Reading the interface of a minibinder for a Filomicrobium protein

The target is an AraC effector-binding domain-containing protein from Filomicrobium, or possibly one domain of it: MSVGLVYLRPKQITCTRVSGNGTVAARTAWQRIEAWLQRNAISGLVTTRYGLEFGPAMTESYHGNSYIACVEIDGIRKLPPLDDCPFDRLPGGAFARSRFVGPCAEISAAFASIQSHLAGTNHYAADRSRPLITIFLDPPDFSAPTTVKTDLLIPVATQSRNAA

The starting design is a 69-residue minibinder: MSKYTEEQKPKLHLFRLAAREYGLDEKKEVRRTVKEASKIKGISLKEIRKLYKKFSKMDEKEFQKWLNQ

In silico complex, binder last:
Amino acid sequence: MSVGLVYLRPKQITCTRVSGNGTVAARTAWQRIEAWLQRNAISGLVTTRYGLEFGPAMTESYHGNSYIACVEIDGIRKLPPLDDCPFDRLPGGAFARSRFVGPCAEISAAFASIQSHLAGTNHYAADRSRPLITIFLDPPDFSAPTTVKTDLLIPVATQSRNAA
Amino acid sequence: MSKYTEEQKPKLHLFRLAAREYGLDEKKEVRRTVKEASKIKGISLKEIRKLYKKFSKMDEKEFQKWLNQ
Repeated sequence: MSVGLVYLRPKQITCTRVSGNGTVAARTAWQRIEAWLQRNAISGLVTTRYGLEFGPAMTESYHGNSYIACVEIDGIRKLPPLDDCPFDRLPGGAFARSRFVGPCAEISAAFASIQSHLAGTNHYAADRSRPLITIFLDPPDFSAPTTVKTDLLIPVATQSRNAA
Repeated sequence: MSKYTEEQKPKLHLFRLAAREYGLDEKKEVRRTVKEASKIKGISLKEIRKLYKKFSKMDEKEFQKWLNQ
């Protein structure tokens, strides 16, 4: 497992949020936004697809566990409304990044492995105030065991003032 | 032998990541990144500004070499 540090700038996006956990919420979110893209004939303008996951530590801020499917669309234009779109900018900052190649259903376990790797370093910790981000290099498919290339990003901060 | 403390090193690493991402031309982002980095104890604001310019052009391999010289 190769884990590096990257910085992601905030990006203009369109998104849809589905409450609930795991694969069911993710599948529903992606079905909704992909149907919206197809319905409006803009699927070909999507440059990047992001999945955002908000864990238990953020539950009060985001009304429980939820999955957010996000797309970055080429060209600035007026877009039709999309249900349950809580924000229009992808949160940025510093992340630990690792490439994952496998079924989308295994993404949660892959995040857990990266988090365990980070816990062993003592210099950086997961920043629980920001979401986990999946960058989909292949189209997401939470309905099948299809292998998908992704970059998995865990938000990081330096250890507390007492860790040094 | 590094001139920086073990507490400073990870903070400088995150600072470099931001500086590399924004470069020299996005003035609002440069100012914000420098202001945040100036909170690193033991490094003056004047030095942070110098480091920003250096870090904005530095990749990870160059940074690790620089950090450990």

The site on the target includes Leu5, Val6, Tyr7, Ala94, Tyr124 and Thr158 in strands, and Arg9, Pro10, Arg89, His123 and Arg161 in loops. The binder starts with its first helix lying across this surface. All structures and binding effects here come from calculation, not experiment. Each design mutates the parent, meaning the best binder so far.

Problem. The binder's Glu21, in the first helix, packs against the target's Tyr7 and Arg9, forming a salt bridge and a backbone hydrogen bond with the latter. What does Glu21 to Arg do?

Solution. Predicted affinity falls steeply, and no reliable pose emerges. Reversing the charge probably turns attraction to the target's Arg9 into repulsion.

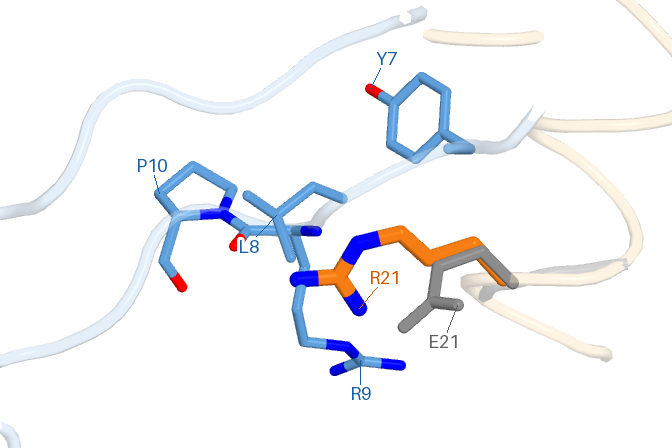
Glu21 to Arg near the target's Tyr7 and Arg9, with the old side chain gray, the new one orange and target residues blue. Dashes in these pictures mark polar contacts in a single prediction; the discussion ignores those that don't recur across predictions.

Problem. The binder's Asp25, in a loop, and Thr33, in the second helix, make no lasting contact with the target. How do Asp25 to Asn and Thr33 to Ile fare together?

Solution. The design outperforms the parent in silico and replaces it. Neither new residue settles against the target, so contacts do not explain the gain, and neither mutation can be credited alone.

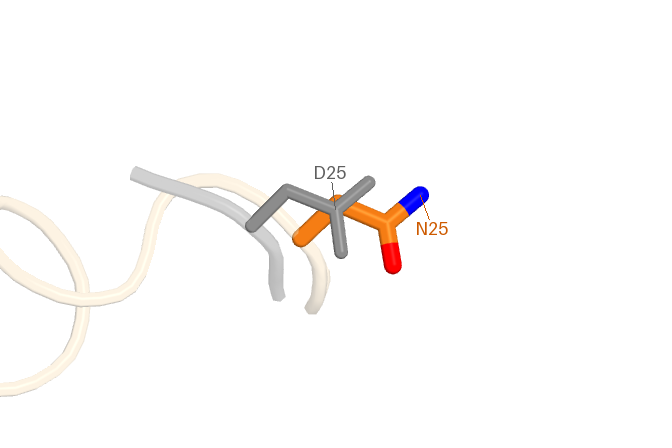
Asp25 to Asn, with no target residue close enough to draw.

Problem. The binder's Leu17, in the first helix, rests on the target's Leu5, while its loop residue Glu26 forms a salt bridge with the target's Arg9. What follows from Leu17 to Met with Glu26 to Tyr?

Solution. This is expected to be a much weaker binder, with no dependable placement. Methionine may fit less well than leucine, and tyrosine cannot form the salt bridge. Either could be responsible.

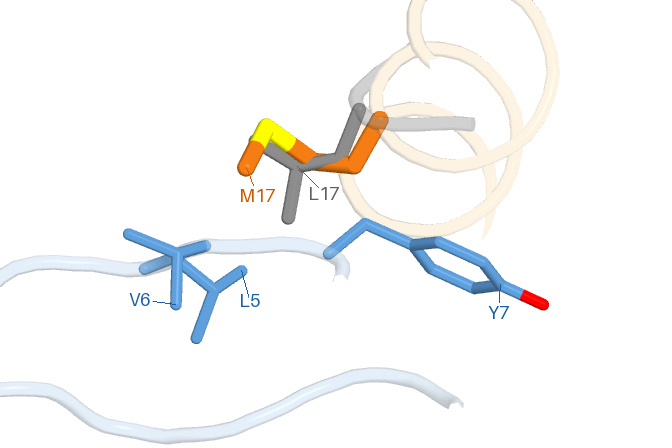
Leu17 to Met beside the target's Leu5, Val6 and Tyr7.

Problem. The binder's Tyr22, in the first helix, lies against the target's Tyr7 and Arg9. What is the effect of Tyr22 to Glu?

Solution. The design underperforms badly in silico. Glu22 touches the same residues but makes no salt bridge. The binder's Arg32 gains a hydrogen bond to the target's Tyr7, while the target's Arg9 loses its backbone hydrogen bond with Glu21 and its salt bridge with Glu26. In this parent, the acid may give up aromatic packing without enough in return.

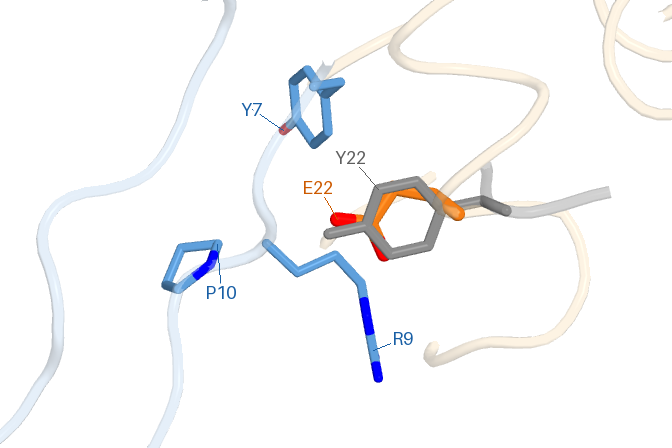
Tyr22 to Glu beside the target's Tyr7, Arg9 and Pro10.

Problem. In the binder's first helix, His13 touches the target's Leu5 and Tyr124 and hydrogen-bonds to the latter, while Arg16 has no steady partner. What comes of His13 to Tyr with Arg16 to Tyr?

Solution. Predicted affinity rises, and this becomes the parent. Tyr13 keeps only the contact with the target's Leu5, and Tyr16 stays unengaged. The binder's Pro10 gains a backbone hydrogen bond to the target's Tyr124. The helix may sit more favorably, though the two mutations' contributions cannot be separated.

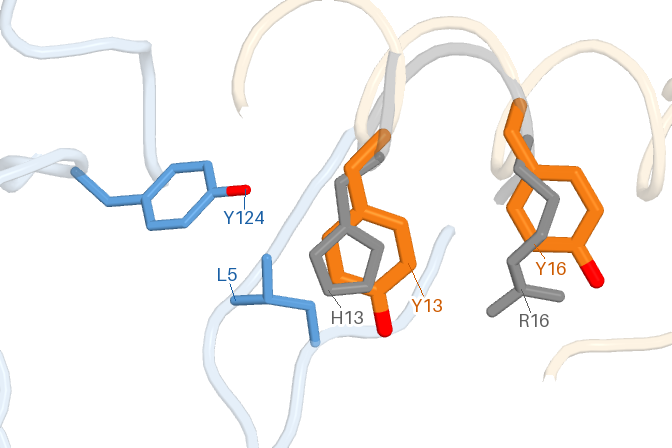
His13 to Tyr and Arg16 to Tyr, with the target's Leu5 and Tyr124.

Problem. Neither Ala19 in the binder's first helix nor Lys46 in its third keeps contact with the target. Where do Ala19 to Ile and Lys46 to Arg lead?

Solution. The result is expected to be a weaker binder. Both positions remain off the interface, and the binder's Leu14 trades the target's Ala157 for Ala94. That small rearrangement offers no clear explanation.

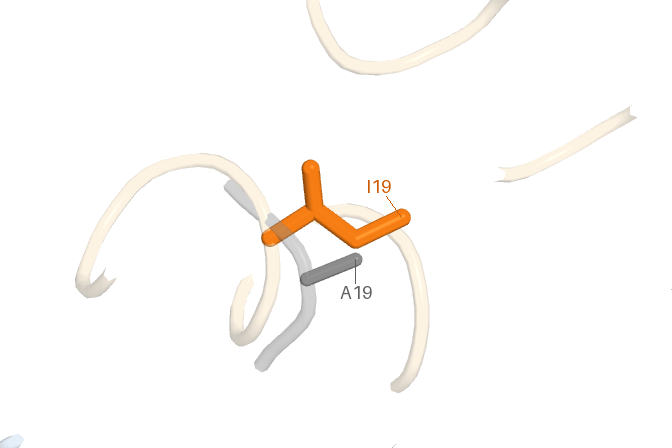
Ala19 to Ile, with no target residue within drawing range.

Problem. The binder's Lys11, in the first helix, leans on the target's Thr158, and Glu21 still engages the target's Tyr7 and Arg9. What happens with Lys11 to Phe and Glu21 to Gly?

Solution. Predicted affinity drops sharply, and the binder's position becomes uncertain. Glycine removes the side chain's packing and charge and tends to loosen helices, which are plausible causes. The phenylalanine may also contribute.

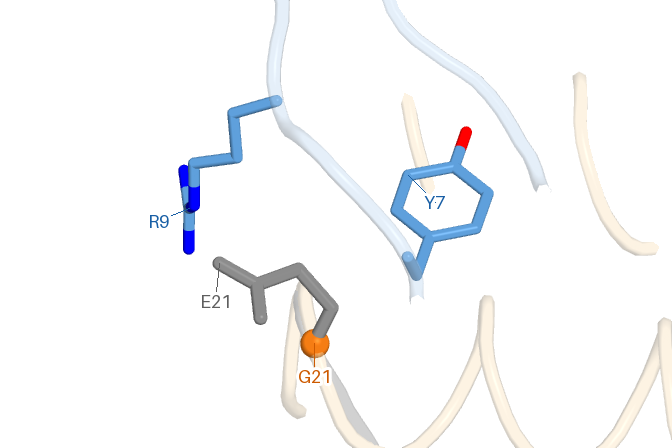
Glu21 to Gly beside the target's Tyr7 and Arg9.

Problem. The binder's Leu14, in the first helix, nestles against the target's Tyr124, Ala157 and Thr158. How does Leu14 to Tyr compare?

Solution. It underperforms the parent by a wide margin in silico. Tyr14 touches the target's Tyr7, Ala94 and Thr158 and hydrogen-bonds to the backbone of Ala94, but leaves Tyr124 and Ala157. The new bond apparently cannot make up for losing leucine's compact, nonpolar fit.

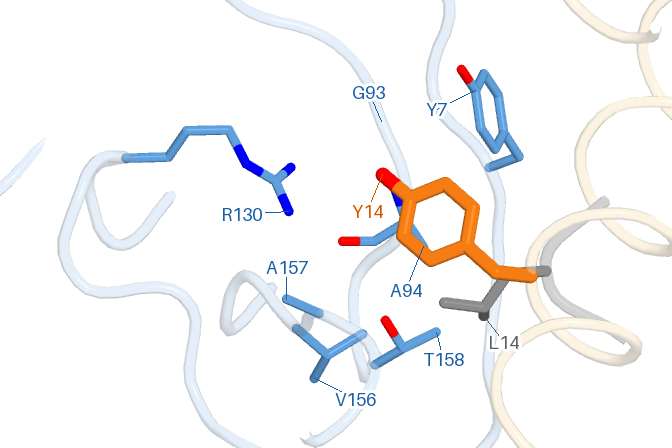
Leu14 to Tyr among the target's Tyr7, Ala94, Ala157 and Thr158.

Problem. The binder's Lys41, in a loop, only grazes the target's Ala163 and Ala164. What does Lys41 to Leu change?

Solution. Predicted affinity falls. Leu41 finds no steady partner, and the binder's Leu14 again swaps the target's Ala157 for Ala94. An exposed hydrophobic side chain may be unhelpful here, but the contacts leave the cause open.

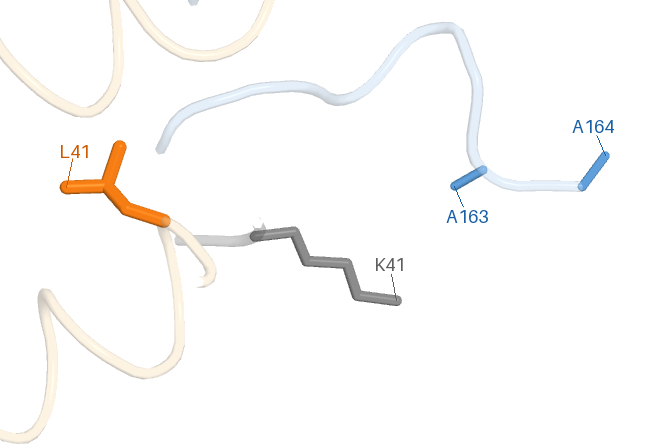
Lys41 to Leu near the target's Ala163 and Ala164.

Problem. The parent's Leu14 packs on the target's Tyr124, Ala157 and Thr158. What about Leu14 to Asn?

Solution. A far weaker binder is expected, and no convincing pose appears. Asparagine is close to leucine in size, but its polar amide is probably costly to bury against this largely nonpolar patch.

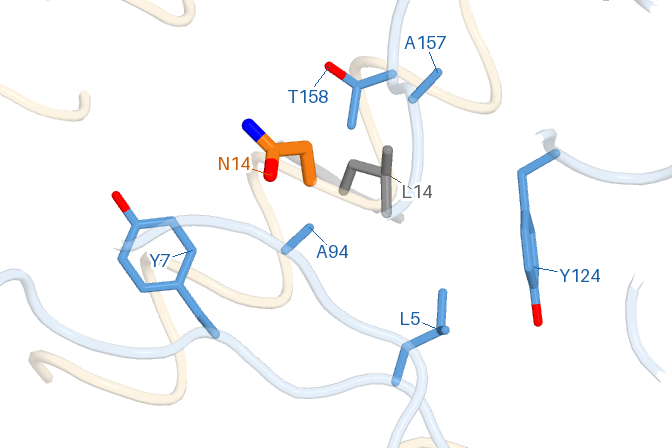
Leu14 to Asn with the target's Ala94, Tyr124, Ala157 and Thr158.

Problem. The binder's Glu7, in a loop, brushes the target's Asn162, while Glu21 packs on the target's Tyr7 and pairs with Arg9. What results from Glu7 to Met with Glu21 to Arg?

Solution. The design falls far short of the parent in silico. It adopts another pose, with Met7 making no steady contact and Arg21 close to the like charge of the target's Arg161. Arg21 is the likelier culprit, since it was already damaging alone.

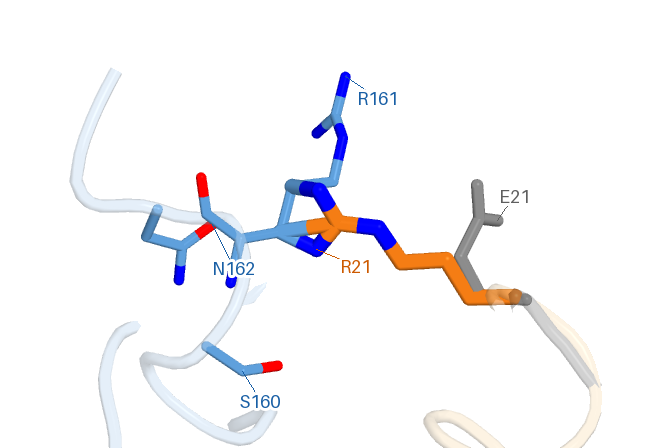
Glu21 to Arg with the target's Ser160, Arg161 and Asn162.

Problem. The binder's Pro10, in the first helix, packs on the target's His123 and Tyr124 and makes a backbone hydrogen bond with Tyr124. Its Lys41 skims the target's Ala163 and Ala164. How do Pro10 to Val and Lys41 to Ile perform?

Solution. Predicted affinity falls a long way, leaving no trustworthy pose. Proline's ring may hold this end of the helix in a shape that suits the target. However, leucine at position 41 was also unfavorable, so valine cannot take all the blame.

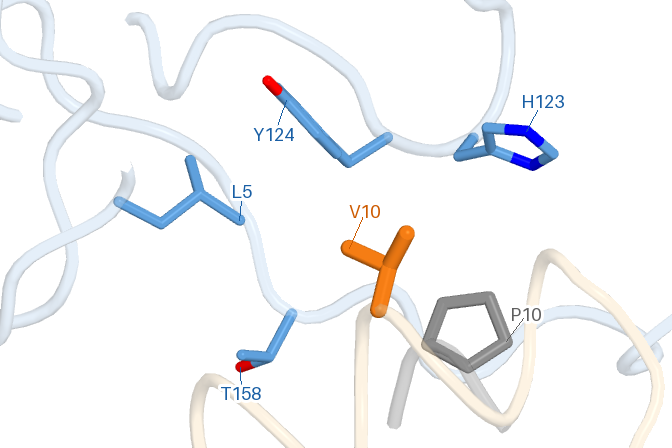
Pro10 to Val near the target's His123 and Tyr124.

Problem. The binder's Leu14 remains against the target's Tyr124, Ala157 and Thr158. What is the result of Leu14 to Phe?

Solution. The design underperforms in silico, though less severely than with tyrosine or asparagine. Phe14 keeps those contacts and adds the target's Leu5, Ala94 and Val156, but the binder's Pro10 loses both its packing and its hydrogen bond with the target's Tyr124. The ring seems chemically suitable, yet bulky enough to disturb a neighbor.

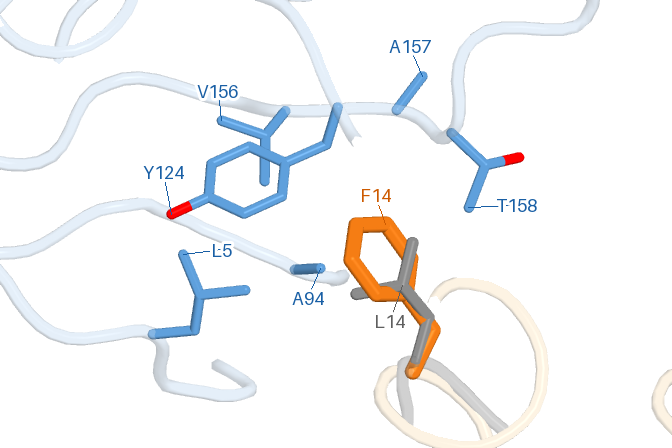
Leu14 to Phe among the target's Leu5, Ala94, Tyr124, Val156, Ala157 and Thr158.

Problem. The parent now carries Tyr13 and Tyr16, and its Tyr22 still lies against the target's Tyr7 and Arg9. What does Tyr22 to Glu do in this setting?

Solution. This time a stronger binder is expected, and it becomes the parent. Glu22 packs on the target's Arg9 and forms a salt bridge with it. The binder's Glu21 and Glu26 give up their bridges to that arginine, and Glu21 loses its backbone hydrogen bond. New packing joins the binder's Leu14, Asn25 and Glu29 to the target's Ala94, Arg9 and Pro10, respectively. The two parents given this mutation differ only at positions 13 and 16, so those tyrosines may seat the helix where Glu22 can pair with the arginine.

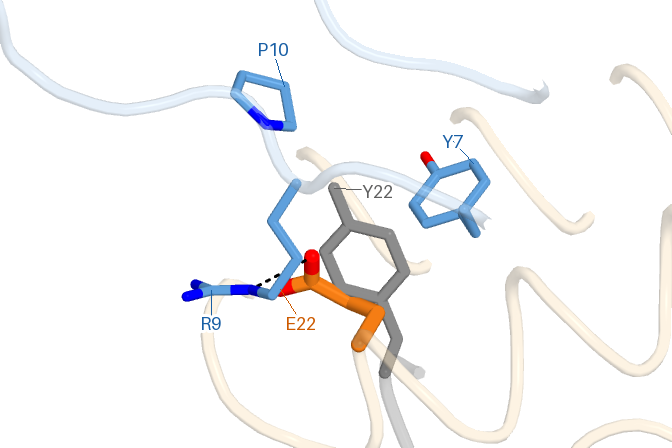
Tyr22 to Glu with the target's Tyr7, Arg9 and Pro10.

Problem. The binder's Leu17 sits on the target's Leu5. What happens with Leu17 to Ile?

Solution. Predicted affinity plunges. The binder takes a different pose, where Ile17 has no lasting target contact. Isoleucine branches closer to the backbone than leucine, so shape probably matters here as well as hydrophobicity.

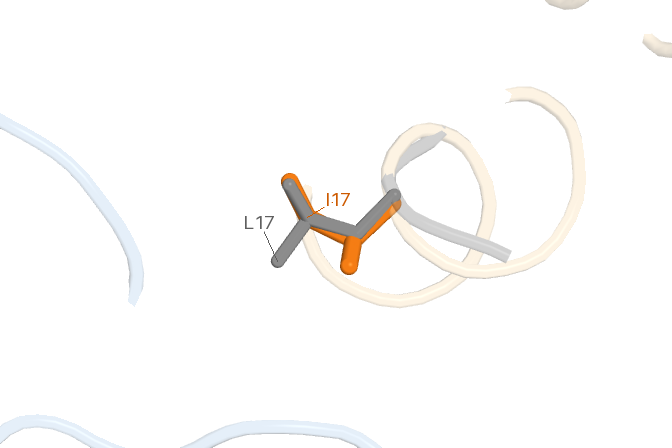
Leu17 to Ile, with no target residue near enough to show.

Problem. The binder's Lys11 rests on the target's Thr158, and Glu21 packs on the target's Tyr7 and Arg9, now without a salt bridge. What follows from Lys11 to Asn with Glu21 to Asn?

Solution. The design underperforms heavily in silico, and its pose shifts. Asn11 only brushes the target's His123, and Asn21 has no steady partner. The binder's Leu14 leaves the target's Thr158 and picks up Leu5, while its Glu29 loses a salt bridge with the target's Arg89. The shorter side chains may lack the necessary reach, though their separate effects are unknown.

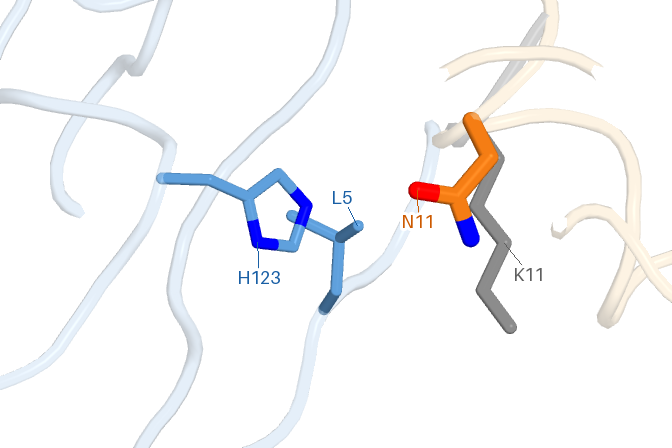
Lys11 to Asn with the target's Leu5 and His123.

Problem. The parent keeps its Leu17 against the target's Leu5. How does Leu17 to Glu fare?

Solution. It is expected to be a much weaker binder. The pose changes, leaving Glu17 near another negative charge, the target's Asp127. A carboxylate is probably a poor partner for the hydrophobic surface that leucine covered.

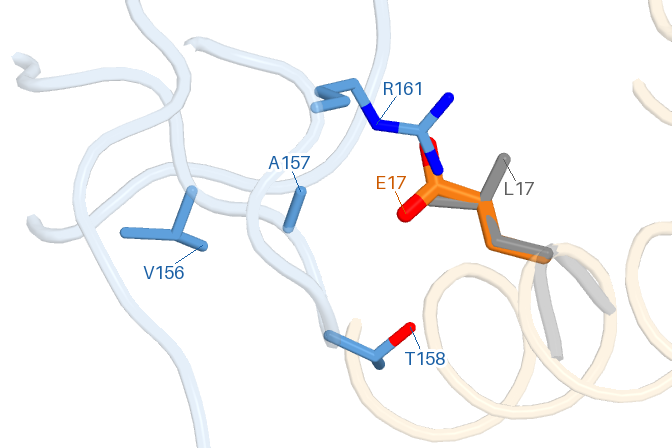
Leu17 to Glu with the target's Val156, Ala157, Thr158 and Arg161.

The best design overall carries His13 to Tyr, Arg16 to Tyr, Tyr22 to Glu, Asp25 to Asn and Thr33 to Ile. It far outperforms the starting design in silico, and its interface is modelled with confidence. Its sequence is: MSKYTEEQKPKLYLFYLAAREEGLNEKKEVRRIVKEASKIKGISLKEIRKLYKKFSKMDEKEFQKWLNQ

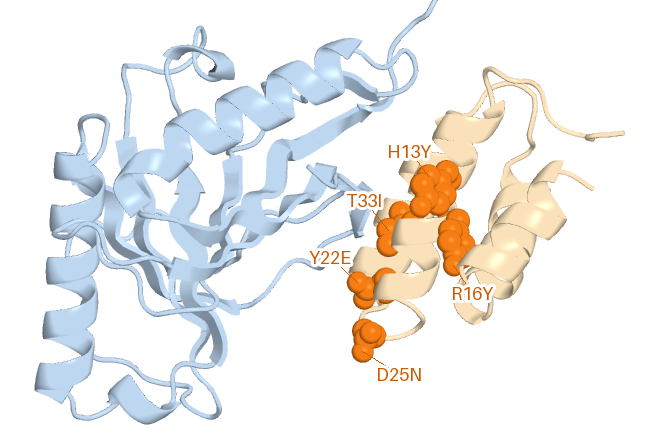
The final complex, with the target pale blue, the binder pale orange and side chains that differ from the start as orange spheres.

Against this target, the predictions favor a helix with closely fitted nonpolar side chains. The binder's Leu14 covers the target's Ala94, Tyr124 and Thr158, and its Leu17 and Tyr13 cover Leu5. Around them, the binder's Pro10 meets His123 and Tyr124, its Lys11 reaches Thr158, and its Ala18 and Ile33 touch Tyr7. Leucine is preferred at positions 14 and 17 over every alternative tried, although methionine, like the replacements at positions 10 and 11, was tested only alongside another mutation.

Near the target's arginines, the predictions favor acidic side chains. The binder's Glu21 packs on Tyr7 and Arg9, its Glu22 pairs with Arg9 beside Asn25, and its Glu26 and Glu29 pair with Arg89. Glu22 is favored only in the parent that already has Tyr13 and Tyr16. The changes to avoid, by the same predictions, are a positive charge at position 21, aromatic or polar groups at 14, isoleucine or an acid at 17, and leucine at the peripheral position 41.